# An antibody Fv against UPF0251 protein DET0218

The target was UPF0251 protein DET0218 from Dehalococcoides mccartyi.

Target sequence: MPRPYKCRRISEIPKVAYYKPAGIPLSLLEENQLSTEEAEALRLKDLLGLEQAEAARQMNISRPTFQRMLYSARYKVADALLKGKALRIEGGVFELDARPCCQRQIPPSQTDPPGQT

Starting Fv, numbered sequentially along each chain: VH: EVQLVQSGAEVKKPGASVKVSCKASGYTFTDYAMHWVRQAPGQGLEWIGGIILKLDITKYRQKFQGRVTMTADTSTSTVYMELSSLRSEDTAVYYCARHLPETEESPWTAGFGVWGQGTLVTVSS VL: DVQVTQSPSSLSASVGDRVTITCRSSQSLPPEIAKKLLSWYLHKPGKAPQLLIYEASKRESGVPDRFSGSGSGTDFTLTISSLQPEDFATYYCMQMVNLLATFGQGTKVEIK

Modelled complex:
């Protein structure tokens, strides 16, 4: 079986790269990284109000995986807001083309947060 | 104009503590992080730690952890550094410095743009 | 802990010379982030340090344009294009990594 890739928009500058406490440079802030998948989980469940099963189906992942992803996303947002951390949004794309974007048959991608302290 | 004015020179014995003050003026005190840097005779600059006033968070170089405390008094716009269990190796000029402000194009900005005049701390028996 | 190493430790030069000082950091940050965290300072005896360059290449206000900085990743350079008598000083790089600031050991520039 070929290994399909997640299709996404190509050559687009991210509109929002991070959220942070105002007036404090990123050099001084701990940072939580929100992955593209975590942001999508928040959008589907918390912004759009879909049931977890439907949201998981749209993302092409299992319901247990969606639930863990949503829990992680919610924690990262709350932790950043309440502890004064930066929230970095993964999902920026380079202006350089990597491959054509399409939305036909892509399994969910996996991403590791950058965890440096 | 922006100024950082430090307390005067101090002479201490080994085992004592010293508390150096840094009074800020000419800007909104809580908008900036403050740092402490020292230079021992014949040595280079050494960062001790900093305080993020908006969050009331301190960070220290590990070698000073447990001996240094940084505090601030917003009513007097003053940052303090207290170093305890002094040794002869702590003889140095101590500087406070203000972190550079962020801008839209420079949200990562790291650097120390405004400095106090320095405070000589001498530790001798 | 991150190591920040300057080269050379000292140098002698004449007025008008081009002077180059290098700074190497042992950090593993993405190169575009690493350069945003790098700054250069001038320090004369009896005076407070002075910021010259921030974000590896940006001159602080009031700094003469003979001072320039470059580099990314782990290797950074301060250049003085035409050394002046007032440039006799010790120069330091500093990088913030993991919320901690680390200075290089310094480079003493002596005028012949």

All structures here were modeled, and every effect on binding is a prediction drawn from them, not a measurement.

## The CDR3 loops around target L26 and S27

Heavy-chain H99I+P107W+W108H ranked far lower than the starting design, which remained the incumbent. In the original heavy chain, H99 lay against target P25 and L28 and hydrogen-bonded to target S27. Heavy-chain P107 and W108 both touched target L26, and their backbones bonded to L26 and S27, respectively. The mutant could not be placed reliably on the target, so its new contacts were unknown, and no one mutation could be blamed.

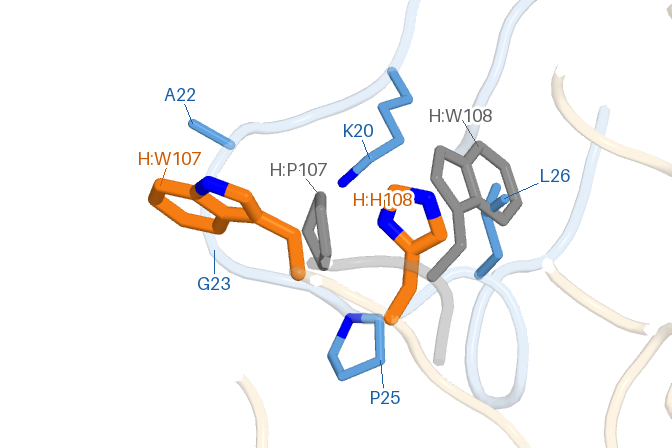
Heavy-chain W108H and P107W near target K20, A22, G23, P25 and L26, with the old binder overlaid on the new pose, old side chains gray, new ones orange and target residues blue. The close-ups each come from a single predicted structure, whose polar contacts are dashed; the discussion ignores those that don't recur across predictions.

Light-chain N98K left the ranking essentially unchanged and was not kept. The asparagine had made no lasting contact, whereas the lysine formed a backbone-to-backbone hydrogen bond with target S27 and rested against target L29 and E30. It made no salt bridge, however, and light-chain L99 lost touch with target L29. New contacts alone did not amount to a better design.

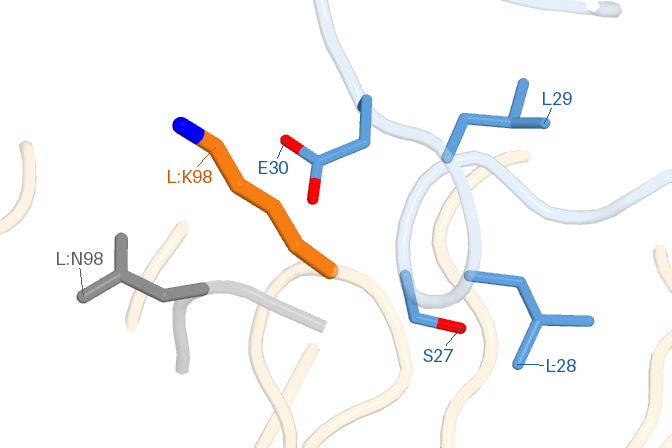
Light-chain N98K beside target S27, L28, L29 and E30, with the old binder overlaid on the new pose.

On its own, heavy-chain H99I was predicted to destabilize the complex greatly, and no dependable binding geometry emerged. Isoleucine is branched and nonpolar, so it could offer neither the hydrogen bond to target S27 nor a flat ring against target P25 and L28. Both polarity and shape may have mattered. This mutation was enough to cause a drop like that of the triple mutant.

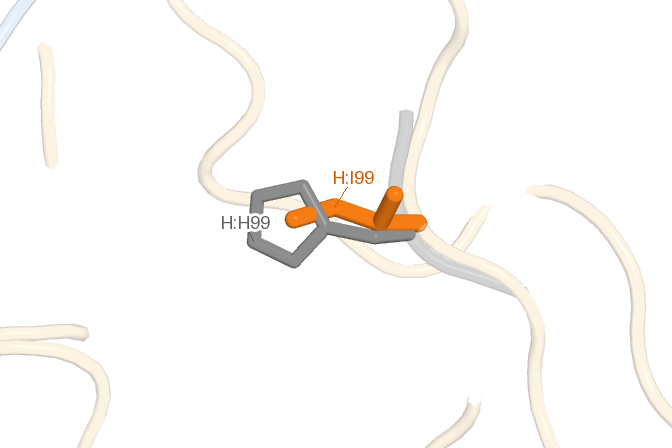
Heavy-chain H99I, with the old binder overlaid on the new pose and no target residue near enough to draw.

The heavy-chain W108V mutant ranked lower than the incumbent. Its placement was also uncertain, leaving the explanation to inference. Tryptophan had bonded to target S27 through its backbone, which valine could in principle also do, so the likelier cost was the loss of a broad ring against target L26.

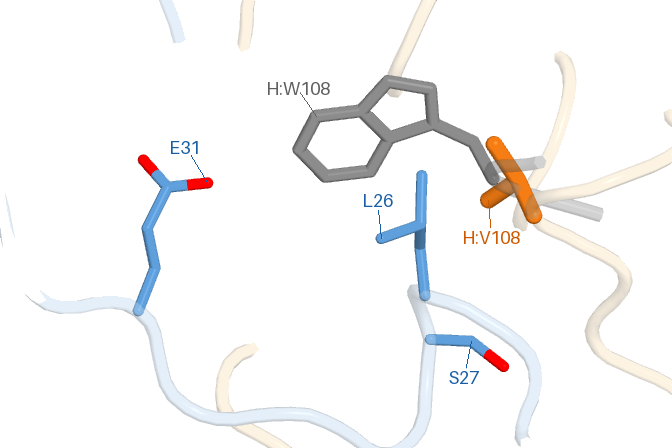
Heavy-chain W108V with target L26, S27 and E31.

## The light chain along target S27 to E30

Light-chain K35S+V97Y+N98K ranked higher and became the incumbent. Light-chain position 35 made no stable target contact before or after, while Y97 grazed target S27, where valine had made no lasting contact. Light-chain K98 again bonded to the backbone of target S27, but now also formed a salt bridge with target E30. Its neighbor L99 gained a backbone bond to target S27 and gave up target L29.

The charge pair was a plausible source of the gain. Since N98K alone had changed little, one or both companion mutations evidently contributed, perhaps by repositioning the loop.

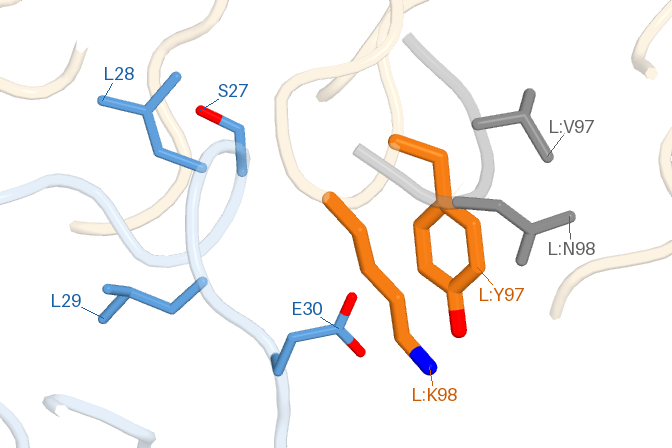
Light-chain N98K and V97Y beside target S27, L28, L29 and E30, with the old binder overlaid on the new pose.

Light-chain M96I was predicted to stabilize the complex slightly and was carried forward. Methionine had only brushed target S27 and L28, whereas isoleucine settled against L28. A compact, less flexible hydrophobic side chain may have fitted that leucine a little better.

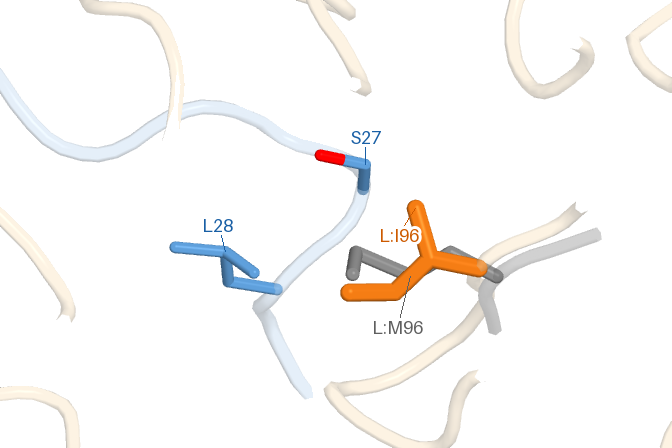
Light-chain M96I next to target S27 and L28.

## The heavy chain across target K20 to L28

With heavy-chain E102N, the design ranked lower. Glutamate had formed a salt bridge with target K20 and a hydrogen bond to the backbone of target G23. Asparagine still hydrogen-bonded to K20 and lay along target G23 to P25, but lacked both the charge and the G23 bond. The bond from heavy-chain H99 to target S27 also disappeared. A neutral amide appeared to be a poor substitute for the carboxylate.

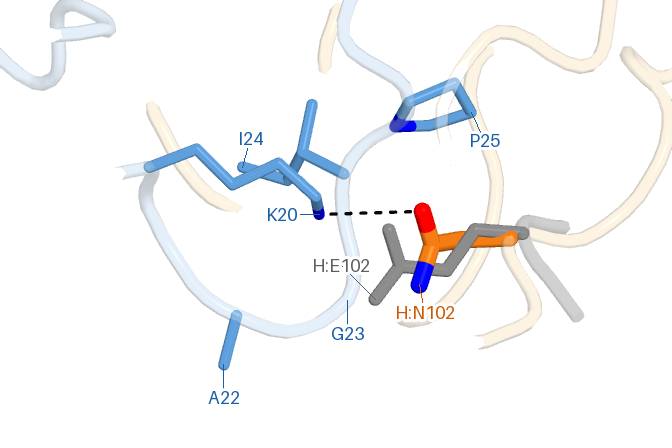
Heavy-chain E102N among target K20, A22, G23, I24 and P25.

Heavy-chain A33V+H99W+P107V was predicted to destabilize the complex. Locally, little seemed amiss in the heavy chain: V33 met target L28 more fully than alanine had, W99 preserved the contacts with target S27 and L28, and V107 held target L26 while reaching target Y18 and K20. In CDR-H2, however, I52, K54 and L55 lost contact with target L28, I24 and G84, respectively. Added bulk may have displaced that loop, though the mutations' individual effects could not be separated.

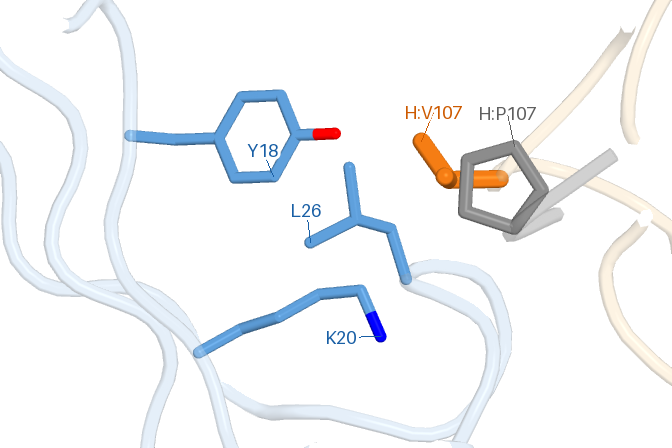
Heavy-chain P107V with target Y18, K20 and L26.

## The charged flanks at target E30 and K20

Light-chain K98Y ranked below the incumbent. Tyrosine retained the backbone bond to target S27 and spread over target L29, E30 and E31, but could not form the salt bridge. Light-chain I96 also parted from target L28. Beside this acidic patch, a positive charge seemed more valuable than a wider aromatic surface.

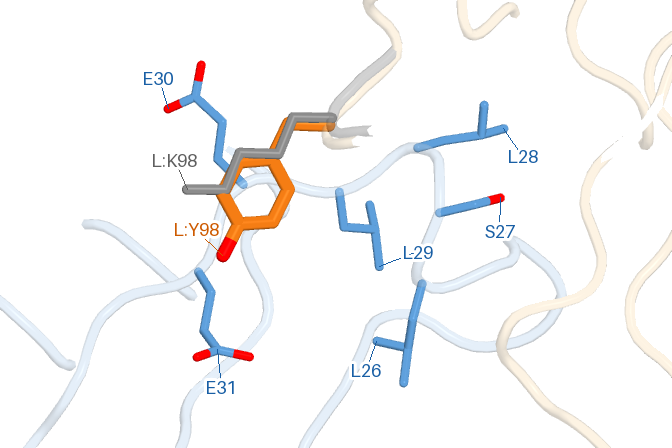
Light-chain K98Y along target L26 through E31.

Heavy-chain H99M+E102Y+P107I also ranked lower. Methionine touched target L28 without bonding to S27, and tyrosine reduced the salt bridge with target K20 to a hydrogen bond. Isoleucine preserved proline's contacts with target L26, while heavy-chain I52 and K54 lost target I24. The missing polar interactions fitted the earlier single mutants at positions 99 and 102, without showing which loss mattered most.

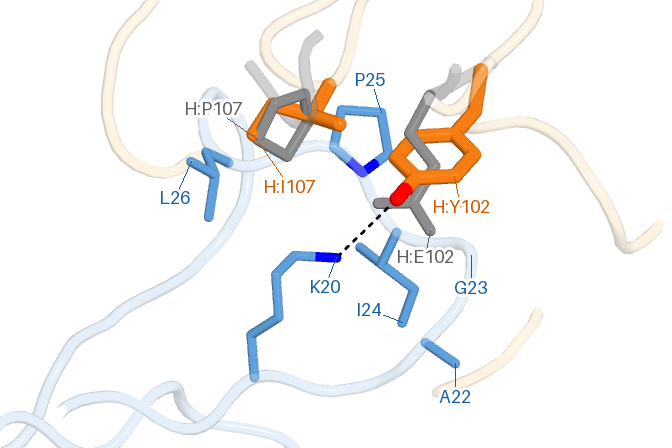
Heavy-chain E102Y and P107I near target K20 and A22 through L26.

Combining heavy-chain P107I with light-chain I96M+L99F was predicted to destabilize the complex. Heavy-chain I107 reached beyond target L26 to K20, P113 and Q116. In the light chain, M96 added contact with target S27, and F99 leaned on target L28 while keeping its backbone bond. Yet light-chain K98 lost its salt bridge with target E30, which may have outweighed the additions. The mutant also reversed the mildly favorable M96I.

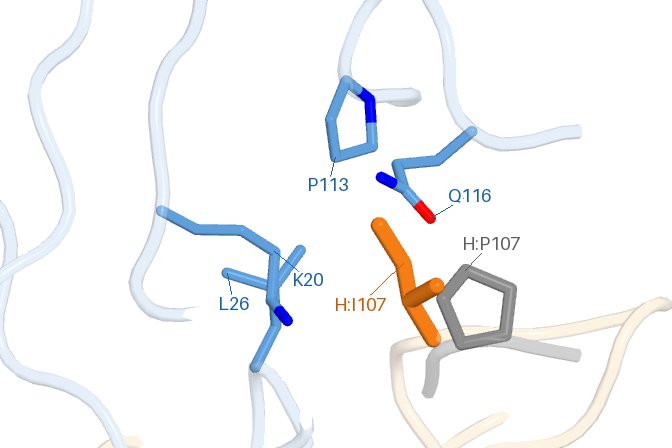
Heavy-chain P107I with target K20, L26, P113 and Q116, with the old binder overlaid on the new pose.

## The nonpolar surface of target I24, P25 and L28

Heavy-chain I52Y+P101D, together with light-chain I96T, ranked far lower and yielded no trustworthy model of the complex. In the incumbent, heavy-chain I52 covered target I24 and L28, heavy-chain P101 skimmed target P25, and light-chain I96 met target L28. A bulky ring, a charge and a small polar group may all have suited this greasy surface poorly, but none was tested alone.

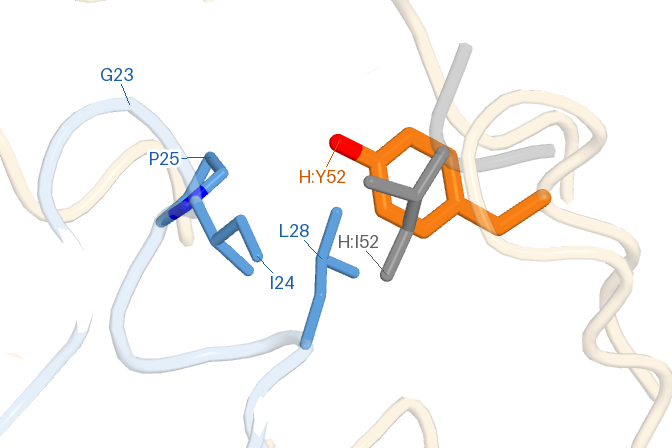
Heavy-chain I52Y near target G23, I24, P25 and L28.

Heavy-chain T109I ranked slightly higher and was retained. The backbone bond to target S27 persisted, and isoleucine added contact with target P25, whose nonpolar ring probably suited it better than threonine. Heavy-chain E102 also gained a hydrogen bond to the backbone of target I24.

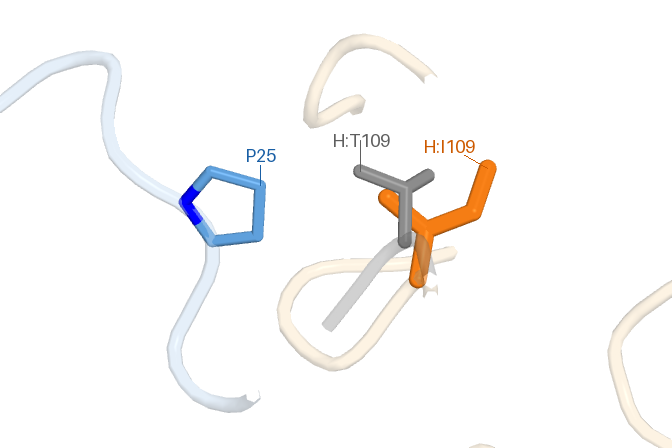
Heavy-chain T109I beside target P25.

Light-chain L99V was predicted to destabilize the complex severely. Valine kept both the backbone bond to target S27 and the contact with target L28, so its own contacts did not explain the drop. Nearby, light-chain K98 lost its contact and salt bridge with target E30, and heavy-chain W108 no longer pressed on target S27. The shorter, beta-branched side chain may have shifted CDR-L3 enough to disturb them.

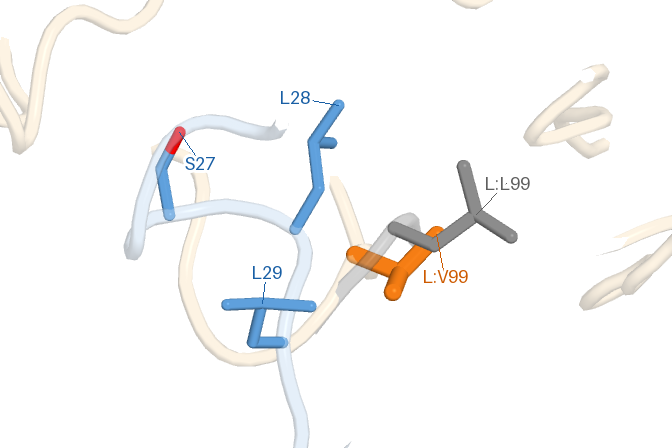
Light-chain L99V with target S27, L28 and L29.

## The interface as a whole

The best design carried heavy-chain T109I and light-chain K35S+M96I+V97Y+N98K. It ranked far higher than the start, and its interface was predicted with moderate confidence.

Final Fv: VH: EVQLVQSGAEVKKPGASVKVSCKASGYTFTDYAMHWVRQAPGQGLEWIGGIILKLDITKYRQKFQGRVTMTADTSTSTVYMELSSLRSEDTAVYYCARHLPETEESPWIAGFGVWGQGTLVTVSS VL: DVQVTQSPSSLSASVGDRVTITCRSSQSLPPEIASKLLSWYLHKPGKAPQLLIYEASKRESGVPDRFSGSGSGTDFTLTISSLQPEDFATYYCMQIYKLLATFGQGTKVEIK

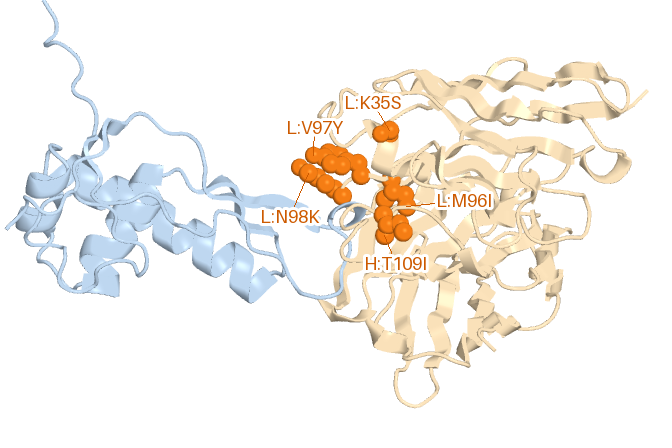
The whole final complex, with the target pale blue, the binder pale orange and side chains that differ from the start as orange spheres.

The predictions favored a binder that surrounded target S27 with hydrogen bonds, from the side chain of heavy-chain H99 and the backbones of heavy-chain W108 and I109 and light-chain K98 and L99. Around that center they favored nonpolar cover: heavy-chain I52 and L55 on target I24, heavy-chain I109 on target P25, the large ring of heavy-chain W108 on target L26, and light-chain I96 and L99 on target L28. The flanks called for complementary charges, with heavy-chain E102 facing target K20, and heavy-chain K59 and light-chain K98 facing target E30.

The models disfavored replacing heavy-chain H99, neutralizing heavy-chain E102 or light-chain K98, and shrinking heavy-chain W108 or light-chain L99 to valine. Every mutant lacking heavy-chain P107 also ranked lower, although that position was never changed alone. Extra contact gained at the expense of a salt bridge never improved the ranking.